# Mutating a minibinder against DinB

The starting design was a helical minibinder of 74 residues, modeled against the damage-inducible protein DinB from Paenibacillaceae. The structures and every effect on binding described here were computed rather than measured.

Target sequence: MNKKLLEQFGNFNDFVKSIDDVIWQKQISPGKWTVKEVVAHLWNWDTYTLNTMLPHIKDQVKLPEFVDHDTHNLKAIEKSREFTDRESMVKTFIETRTHLVNQFHKVDQSEIRFFIGNDKRPYTYERYLKIFVHHDEHHKKQIENLLG

Starting binder: MTPEERIEALEELVEAMSDEEQDAYFERHQARYRRLRRRVRANPELKQRLQRILRPYPELLDDAEPDDEEDDEQ

This is the structural model for those sequences.
Amino acid sequence: MNKKLLEQFGNFNDFVKSIDDVIWQKQISPGKWTVKEVVAHLWNWDTYTLNTMLPHIKDQVKLPEFVDHDTHNLKAIEKSREFTDRESMVKTFIETRTHLVNQFHKVDQSEIRFFIGNDKRPYTYERYLKIFVHHDEHHKKQIENLLG
Amino acid sequence: MTPEERIEALEELVEAMSDEEQDAYFERHQARYRRLRRRVRANPELKQRLQRILRPYPELLDDAEPDDEEDDEQ
Repeated sequence: MNKKLLEQFGNFNDFVKSIDDVIWQKQISPGKWTVKEVVAHLWNWDTYTLNTMLPHIKDQVKLPEFVDHDTHNLKAIEKSREFTDRESMVKTFIETRTHLVNQFHKVDQSEIRFFIGNDKRPYTYERYLKIFVHHDEHHKKQIENLLG
Repeated sequence: MTPEERIEALEELVEAMSDEEQDAYFERHQARYRRLRRRVRANPELKQRLQRILRPYPELLDDAEPDDEEDDEQ
């Protein structure tokens, strides 16, 4: 188990805490998501992982087919509108991410293999978690480009 | 080449790659596959097949980026 990767995944909360009101409603580039919408997008994937995928992971299990990416992303944008202020949304993100990190600690983090839907290539916990860490870094760079 | 033929070729190509080779390949060819994703979005079958290939690279499936027009013929 790569403890550094899980630590990095959890430490993303520090970045989200650092986001202030100045950029919260700014678009990451013209015509694209706002910072608020990006945070909701990451939160919505964390929620999906926590509730729909992670509870079913065990050795050699075939998980359900992954949700349609476009539909899931549009749902995140809709959900972002339910938050009235940055502090409540950031708190919700942090609580969800912290819970997800704790669940990764609790599941067997040995070198099990599992499948997602009809994907032909198996995943390990490390390969699966790496997806989310890299995704976080991608969006972090987008948000950081607004700081200056 | 049709979008279906491109996806079939991609399925064969990635099957021959290690995880590290795939990571490097998609890092190098991001613009190509963001463009292919947009071309197949209205076709549920092709969309799903491409999403399966790109599942480890969700940044290629997000609409948060402008198109990259980089040359990826290397």

The binder sat across three main patches. Its Val14, Met17, Asp19 and Asp23 engaged target Arg121 and Arg127. Basic side chains from its second and third helices met target Glu65, Asp68, Asp70 and Asp119. Its fourth helix lay against a histidine-rich patch, where binder Asp62 hydrogen bonded to target His41, His69, Asn73, His135 and His139.

## Round 1: Asp19 to Ser and Lys47 to Arg

With Asp19 to Ser and Lys47 to Arg, predicted affinity for the target decreased, so the starting design remained the running best. Binder Asp19 had formed a salt bridge with target Arg121, which the neutral serine only grazed. Binder Lys47 had bridged both target Asp68 and Asp70, whereas arginine paired only with Asp68. Either loss of charge pairing could have been responsible.

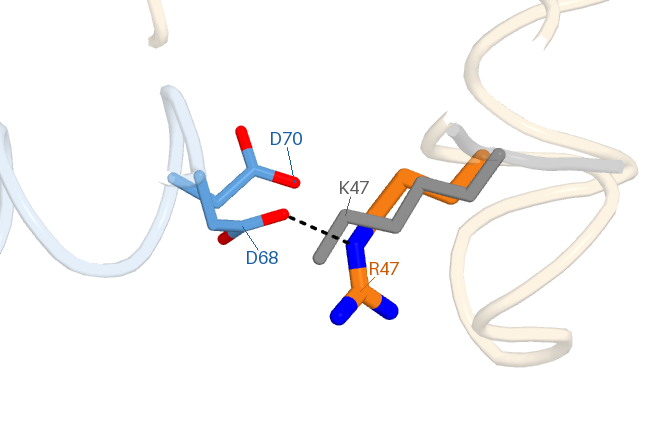
Lys47 to Arg near target Asp68 and Asp70, with the old side chain in gray, the new one in orange and target residues in blue. Each close-up shows one of several predicted models, with close polar atoms joined by dashes; the text follows the consensus of the predictions, so the two can differ.

## Round 2: Ala64 to Ser and Glu65 to Asp

In the variant with Ala64 to Ser and Glu65 to Asp, the predicted interaction was strengthened, and both mutations were carried forward. In the binder's tail, Ser64 stayed against target Trp33 and added hydrogen bonds to target Gln142. The shorter Asp65 kept the bonds to target His138 and Gln142, and its backbone now bonded to target Lys32. Together they probably anchored the tail more firmly.

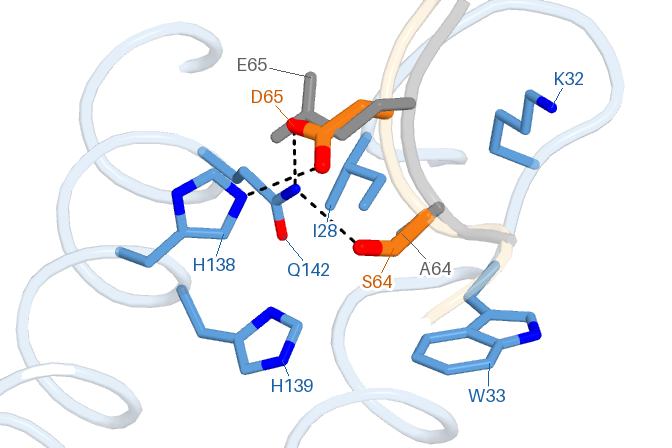
Ala64 to Ser and Glu65 to Asp, with target Lys32, Trp33, His138 and Gln142.

## Round 3: Pro58 to Arg

Incorporating Pro58 to Arg left predicted affinity about the same, and it was not kept. Proline, in the binder's fourth helix, had rested on target Ile131 and His135. Arginine also reached target Trp45 and Phe132, but other contacts slipped, including the hydrogen bond from binder Asp62 to target His69. The gains and losses may have canceled.

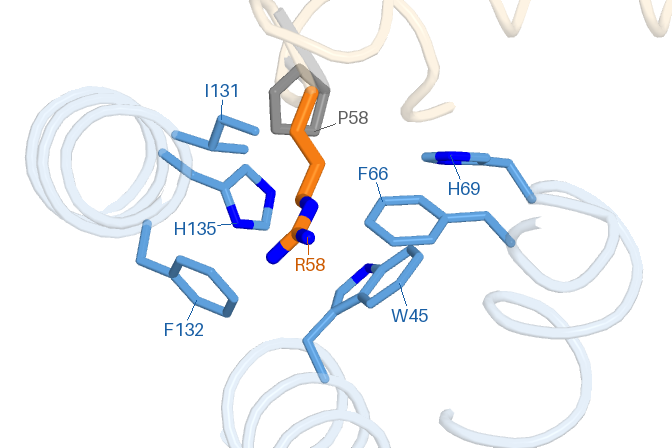
Pro58 to Arg among target Trp45, Ile131, Phe132 and His135.

## Round 4: Pro56 to Ala

Applied to the running best, Pro56 to Ala was roughly neutral for predicted binding and was set aside. This binder loop residue leaned on target Ile131 both before and after, suggesting that a methyl group was enough for this small nonpolar contact.

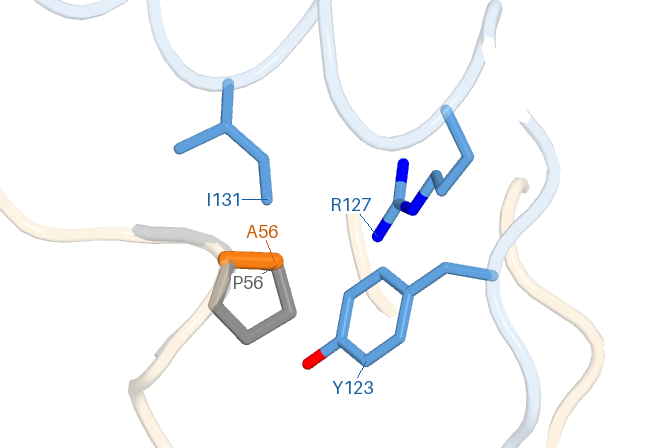
Pro56 to Ala beside target Tyr123, Arg127 and Ile131.

## Round 5: Arg41 to His and Leu61 to Tyr

The modeled complex suggested that Arg41 to His with Leu61 to Tyr loosened binding greatly, so neither was kept. Histidine at binder position 41, shorter and mostly uncharged, lost the salt bridge to target Asp70. Binder Tyr61 still lay against target His69 and gained a backbone hydrogen bond to target Asn73, but the neighboring binder Asp62 lost its bond to His69. The larger ring may have disturbed that patch, though the two mutations' effects could not be separated.

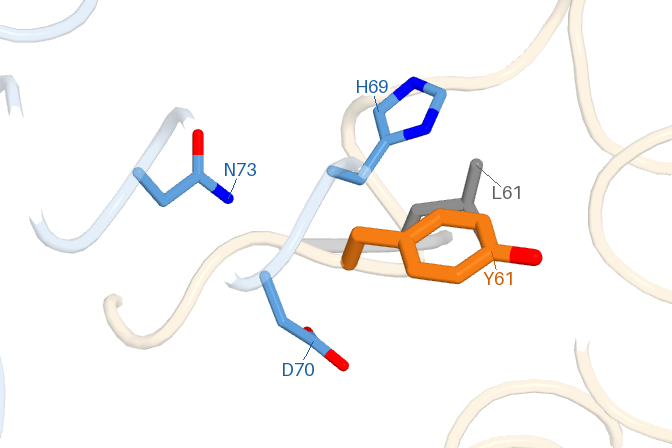
Leu61 to Tyr near target His69, Asp70 and Asn73.

## Round 6: Arg37 to Tyr

The Arg37 to Tyr variant was set against the running best, and its predicted binding was superior, so it took over. Arginine, on the binder's second helix, had formed a salt bridge with target Asp70. Tyrosine hydrogen bonded to the same aspartate and also lay against it. With binder Arg41 and Lys47 already supplying positive charge there, a less flexible side chain offering both a hydroxyl and a packing surface may have been more useful.

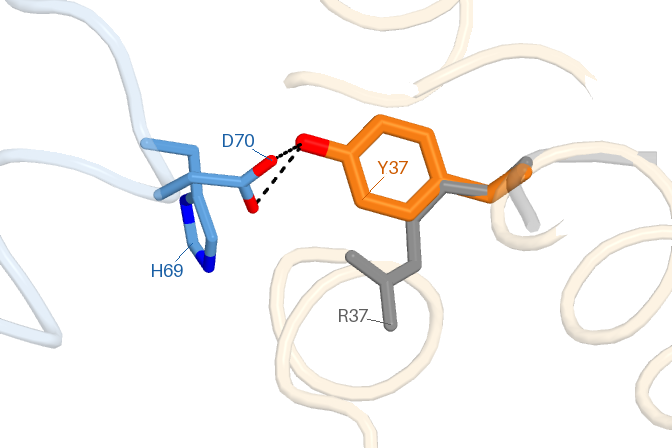
Arg37 to Tyr beside target His69 and Asp70.

## Round 7: Gln51 to Ser and Asp62 to Leu

With Gln51 to Ser and Asp62 to Leu, predicted affinity fell sharply, and the pair was discarded. Binder Ser51 lost glutamine's contacts with target Asp68 and His69. Binder Leu62, whose side chain cannot hydrogen bond, gave up the whole network with target His41, His69, Asn73, His135 and His139. Putting a hydrocarbon into that polar site was the likelier cause, although it was not tested alone.

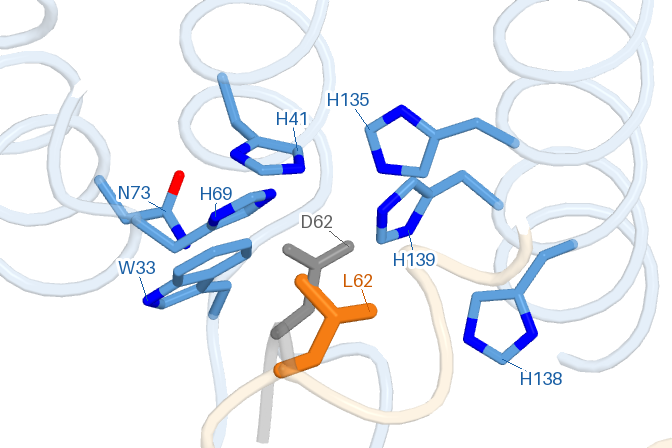
Asp62 to Leu among target Trp33, His41, His69, Asn73, His135, His138 and His139.

## Round 8: Gln51 to Glu

In the Gln51 to Glu variant, the predicted interaction was essentially preserved, and the running best stood. On the binder's third helix, a hydrogen bond to target Asp68 gave way to two negative charges sitting close together. That would normally be unfavorable, and the contacts did not explain why it was tolerated.

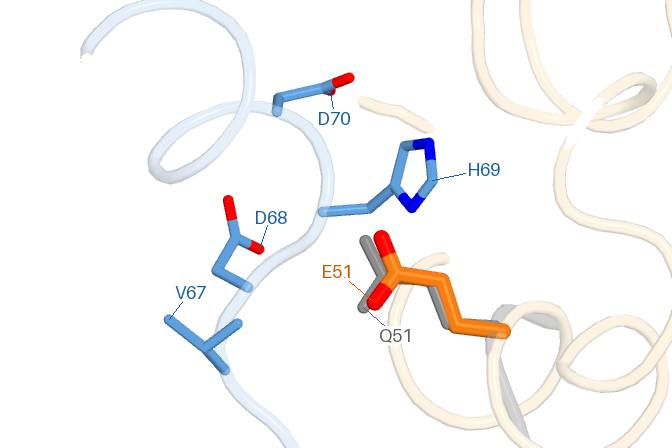
Gln51 to Glu near target Val67, Asp68, His69 and Asp70.

## Round 9: Arg41 to Lys

Incorporating Arg41 to Lys made little difference to predicted affinity, so arginine stayed. Binder Lys41 kept the positive charge but only brushed target Asp70, where arginine had made a salt bridge. That bridge appeared dispensable, perhaps because binder Tyr37 and Lys47 also engaged the aspartate.

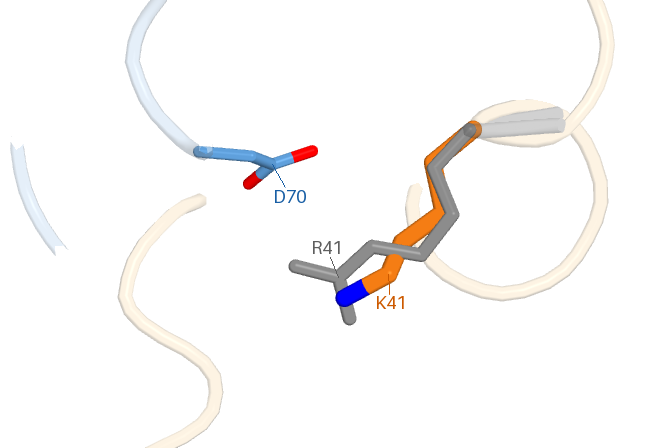
Arg41 to Lys near target Asp70.

## Round 10: Pro56 to Val

Applied to the running best, Pro56 to Val had no clear effect on predicted binding and was not adopted. Like proline and alanine, valine in this binder loop rested on target Ile131. The contact seemed to accept several small nonpolar side chains equally well.

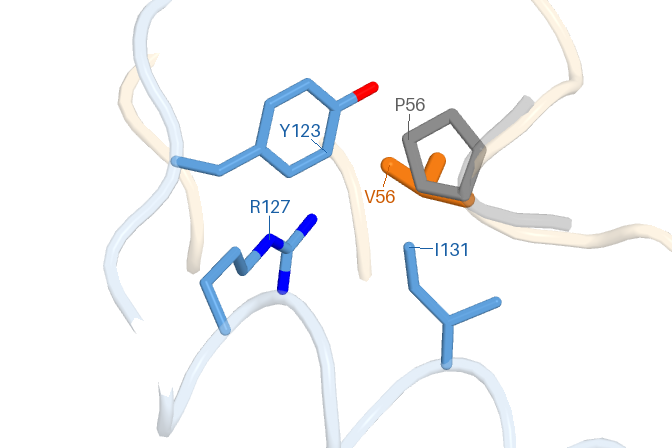
Pro56 to Val beside target Tyr123, Arg127 and Ile131.

## Round 11: Met17 to Leu and Leu61 to Met

The modeled complex suggested that Met17 to Leu with Leu61 to Met tightened binding, and this became the running best. Binder Leu17 kept the backbone hydrogen bond to target Arg121, and binder Met61 stayed against target His69. Elsewhere, binder Gln22 gained a hydrogen bond to Arg121, and binder Arg55 settled against target Asp119. These conservative swaps may have adjusted how the binder sat, but their own contacts did not explain the gain.

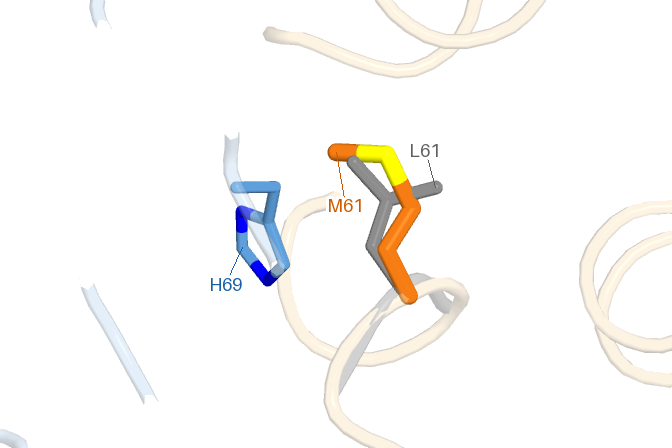
Leu61 to Met against target His69.

## Round 12: Tyr57 to Ile

The Tyr57 to Ile variant, set against the running best, was inferior in predicted binding and was dropped. The binder's loop tyrosine had hydrogen bonded to target Arg127, while isoleucine, shorter and lacking a hydroxyl, made no lasting contact. Binder Gln22, Gln48 and Gln51 also lost hydrogen bonds, and new salt bridges elsewhere apparently did not compensate.

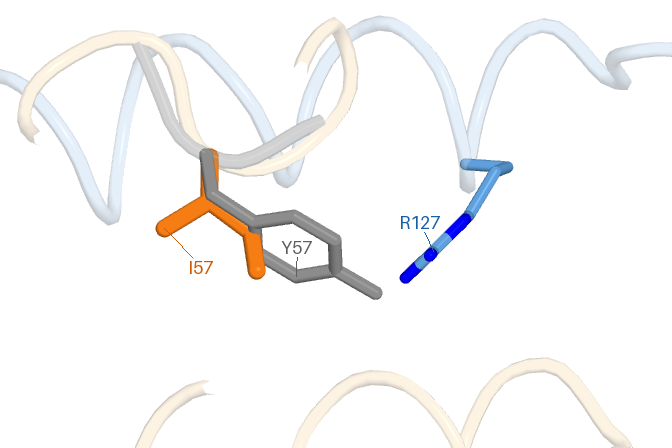
Tyr57 to Ile near target Arg127.

## Round 13: Leu17 to Lys and Asp63 to Trp

With Leu17 to Lys and Asp63 to Trp, predicted affinity declined, and neither was kept. Binder Lys17 lost the backbone bond to target Arg121, possibly because it brought positive charge near that arginine. Binder Asp63 had held target Lys32 through a salt bridge and a backbone hydrogen bond. Tryptophan instead lay against target Lys32 and Trp33 and bonded to the backbone of target Gly31, so the added surface came at the cost of a charge pair.

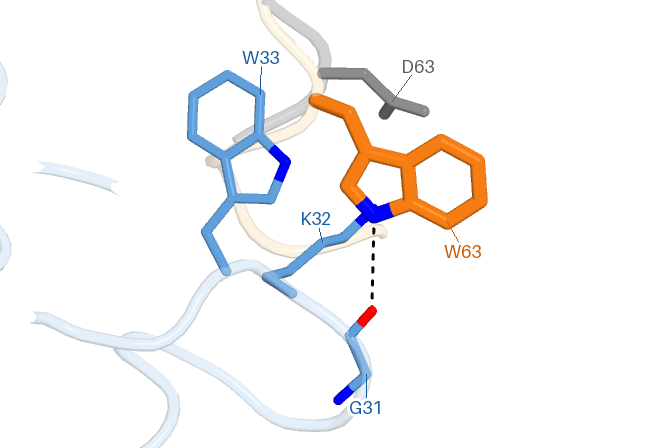
Asp63 to Trp with target Gly31, Lys32 and Trp33.

## Round 14: Asp23 to Leu and Arg52 to Lys

In the variant with Asp23 to Leu and Arg52 to Lys, the predicted interaction was weakened, leaving the running best unchanged. Binder Leu23 could not form the salt bridge to target Arg127. Binder Lys52 stayed against target Asp119 but, despite its charge, lost the bridge to target Glu65. Binder Val14, Leu17 and Gln22 also let go of target Arg121, so the cost was probably spread over both patches.

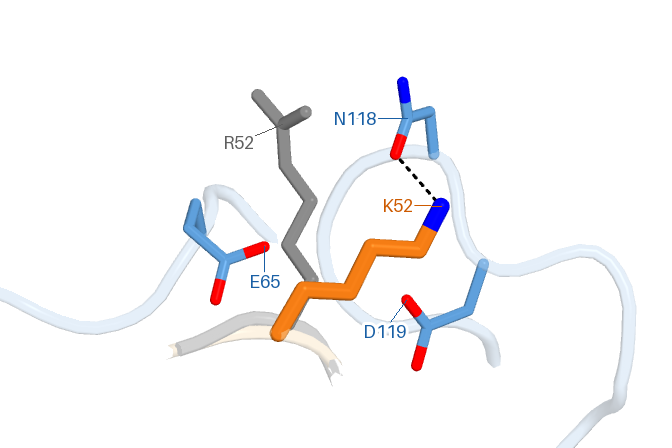
Arg52 to Lys near target Glu65, Asn118 and Asp119.

## Round 15: Tyr37 to Leu and Asp65 to Glu

Incorporating Tyr37 to Leu and Asp65 to Glu greatly reduced predicted affinity, and both were discarded. Binder Leu37 lost both the hydrogen bond and the packing with target Asp70. Binder Glu65, a return to the starting residue, kept its bonds to target Lys32, His138 and Gln142. This pointed to position 37 as the likelier cause, consistent with the aspartate needing a polar partner there.

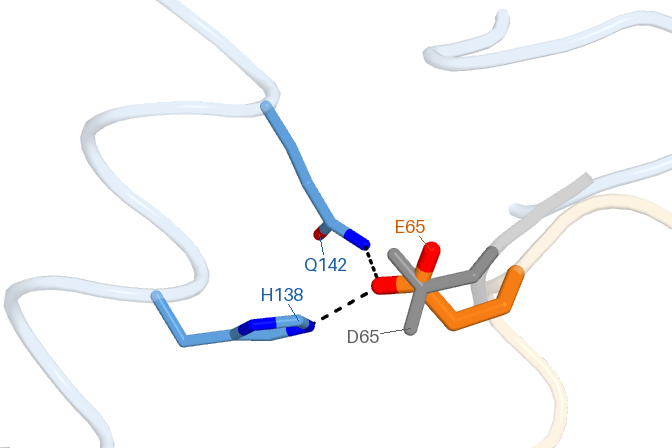
Asp65 to Glu beside target His138 and Gln142.

## Round 16: Glu15 to Ala

Applied to the running best, Glu15 to Ala was about neutral for predicted binding and was not carried forward. This glutamate on the binder's first helix had only skimmed target Lys120, so little appeared to be lost when alanine fell short of the target.

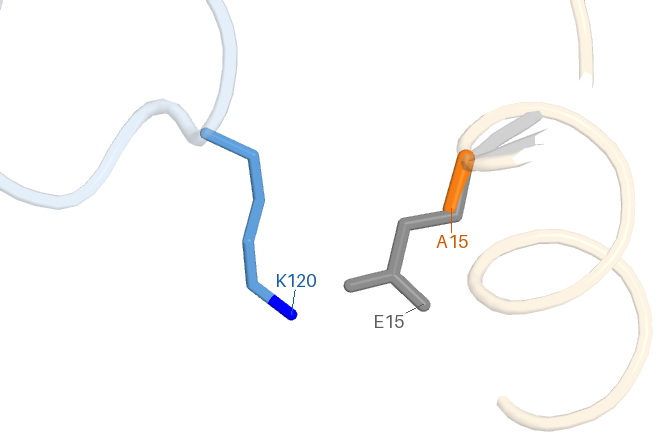
Glu15 to Ala near target Lys120.

## Round 17: Arg41 to Phe

The modeled complex suggested that Arg41 to Phe loosened binding, so arginine was retained. By now binder Arg41 made only glancing contact with target Asp70. Phenylalanine pressed a nonpolar ring against that acidic residue, and binder Gln51 lost its contacts with target His69. Together with the lysine and histidine variants, this suggested that a flexible, positively charged side chain suited the spot better than a ring, even without a firm salt bridge.

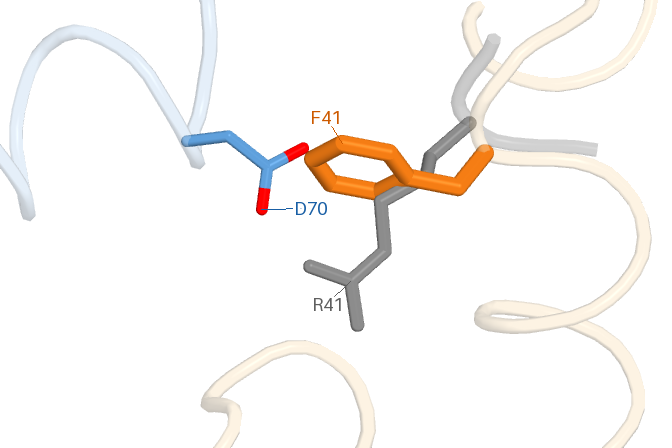
Arg41 to Phe near target Asp70.

## Round 18: Val14 to Trp and Pro56 to Ile

The variant with Val14 to Trp and Pro56 to Ile was compared with the running best, and its predicted binding was inferior, so it was dropped. Binder Trp14 lost the backbone hydrogen bond to target Arg121, perhaps because its bulk shifted the first helix. Binder Ile56 kept the contact with target Ile131 and also reached target Arg127. Earlier tolerance at position 56 made tryptophan the stronger suspect, but isoleucine was never tried alone.

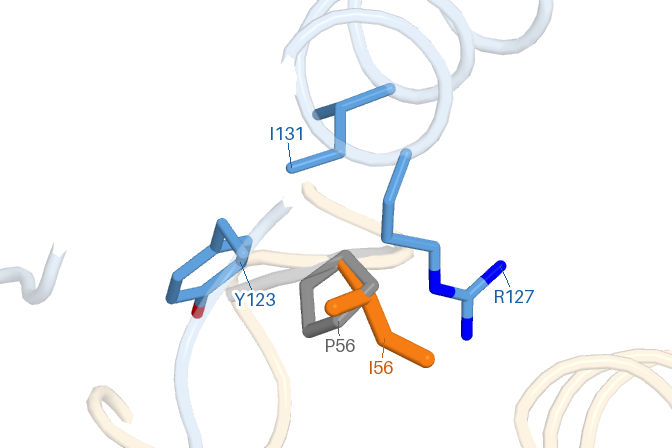
Pro56 to Ile beside target Tyr123, Arg127 and Ile131.

## Round 19: Arg52 to His and Arg55 to Met

With Arg52 to His and Arg55 to Met, predicted affinity dropped steeply, and the running best stood. On the binder's third helix, His52 lost the salt bridge to target Glu65. Binder Met55 lay against target Phe66 and His69 but gave up the bridge to target Asp119. Nonpolar contact apparently could not make up for removing two positive charges from this acidic patch.

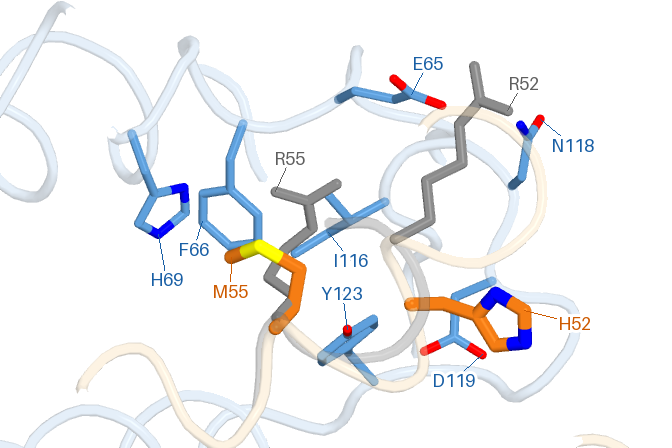
Arg52 to His and Arg55 to Met near target Glu65, Phe66, His69 and Asp119.

## The final design and what the target wants

The best design overall came from round 11 and carried Met17 to Leu, Arg37 to Tyr, Leu61 to Met, Ala64 to Ser and Glu65 to Asp. It was predicted to bind far better than the starting design, with a confidently modeled interface.

Final binder: MTPEERIEALEELVEALSDEEQDAYFERHQARYRRLYRRVRANPELKQRLQRILRPYPELMDDSDPDDEEDDEQ

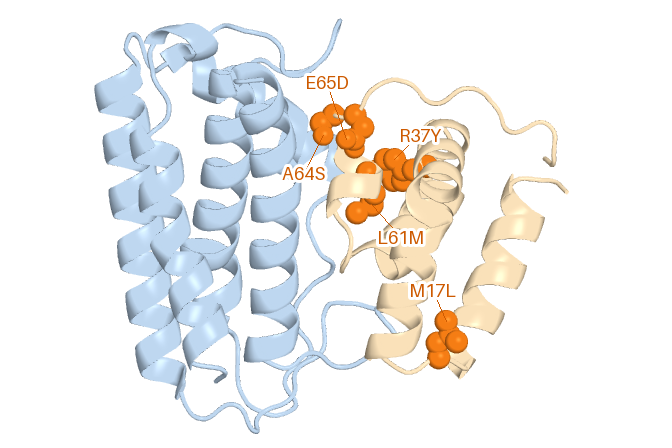
The whole final complex, with the target in pale blue, the binder in pale orange and side chains that differ from the start as orange spheres.

At the target's histidine-rich patch, the predictions favored keeping binder Asp62 for its hydrogen bonds, with methionine at 61 against target His69. In the tail they favored short polar residues, with binder Asp63, Ser64 and Asp65 engaging target Lys32, His138 and Gln142.

At the acidic patch, they favored binder Tyr37 against target Asp70, arginine or lysine at binder position 41, and the long basic side chains of binder Lys47, Arg52 and Arg55. Around target Arg121 and Arg127, they favored binder Asp19, Asp23 and Tyr57, with modest hydrophobic residues at 14 and 17, whose backbones bonded to Arg121. Many of these preferences came from paired mutations, so they were less certain than those for Tyr37, Tyr57 and position 41.

Binder positions 15, 51, 56 and 58 tolerated the single substitutions tried, without a predicted gain. The changes to avoid, according to the predictions, were replacing a salt bridge or hydrogen bond with a purely nonpolar side chain, placing a ring at binder position 41, and probably adding bulk or positive charge beside target Arg121.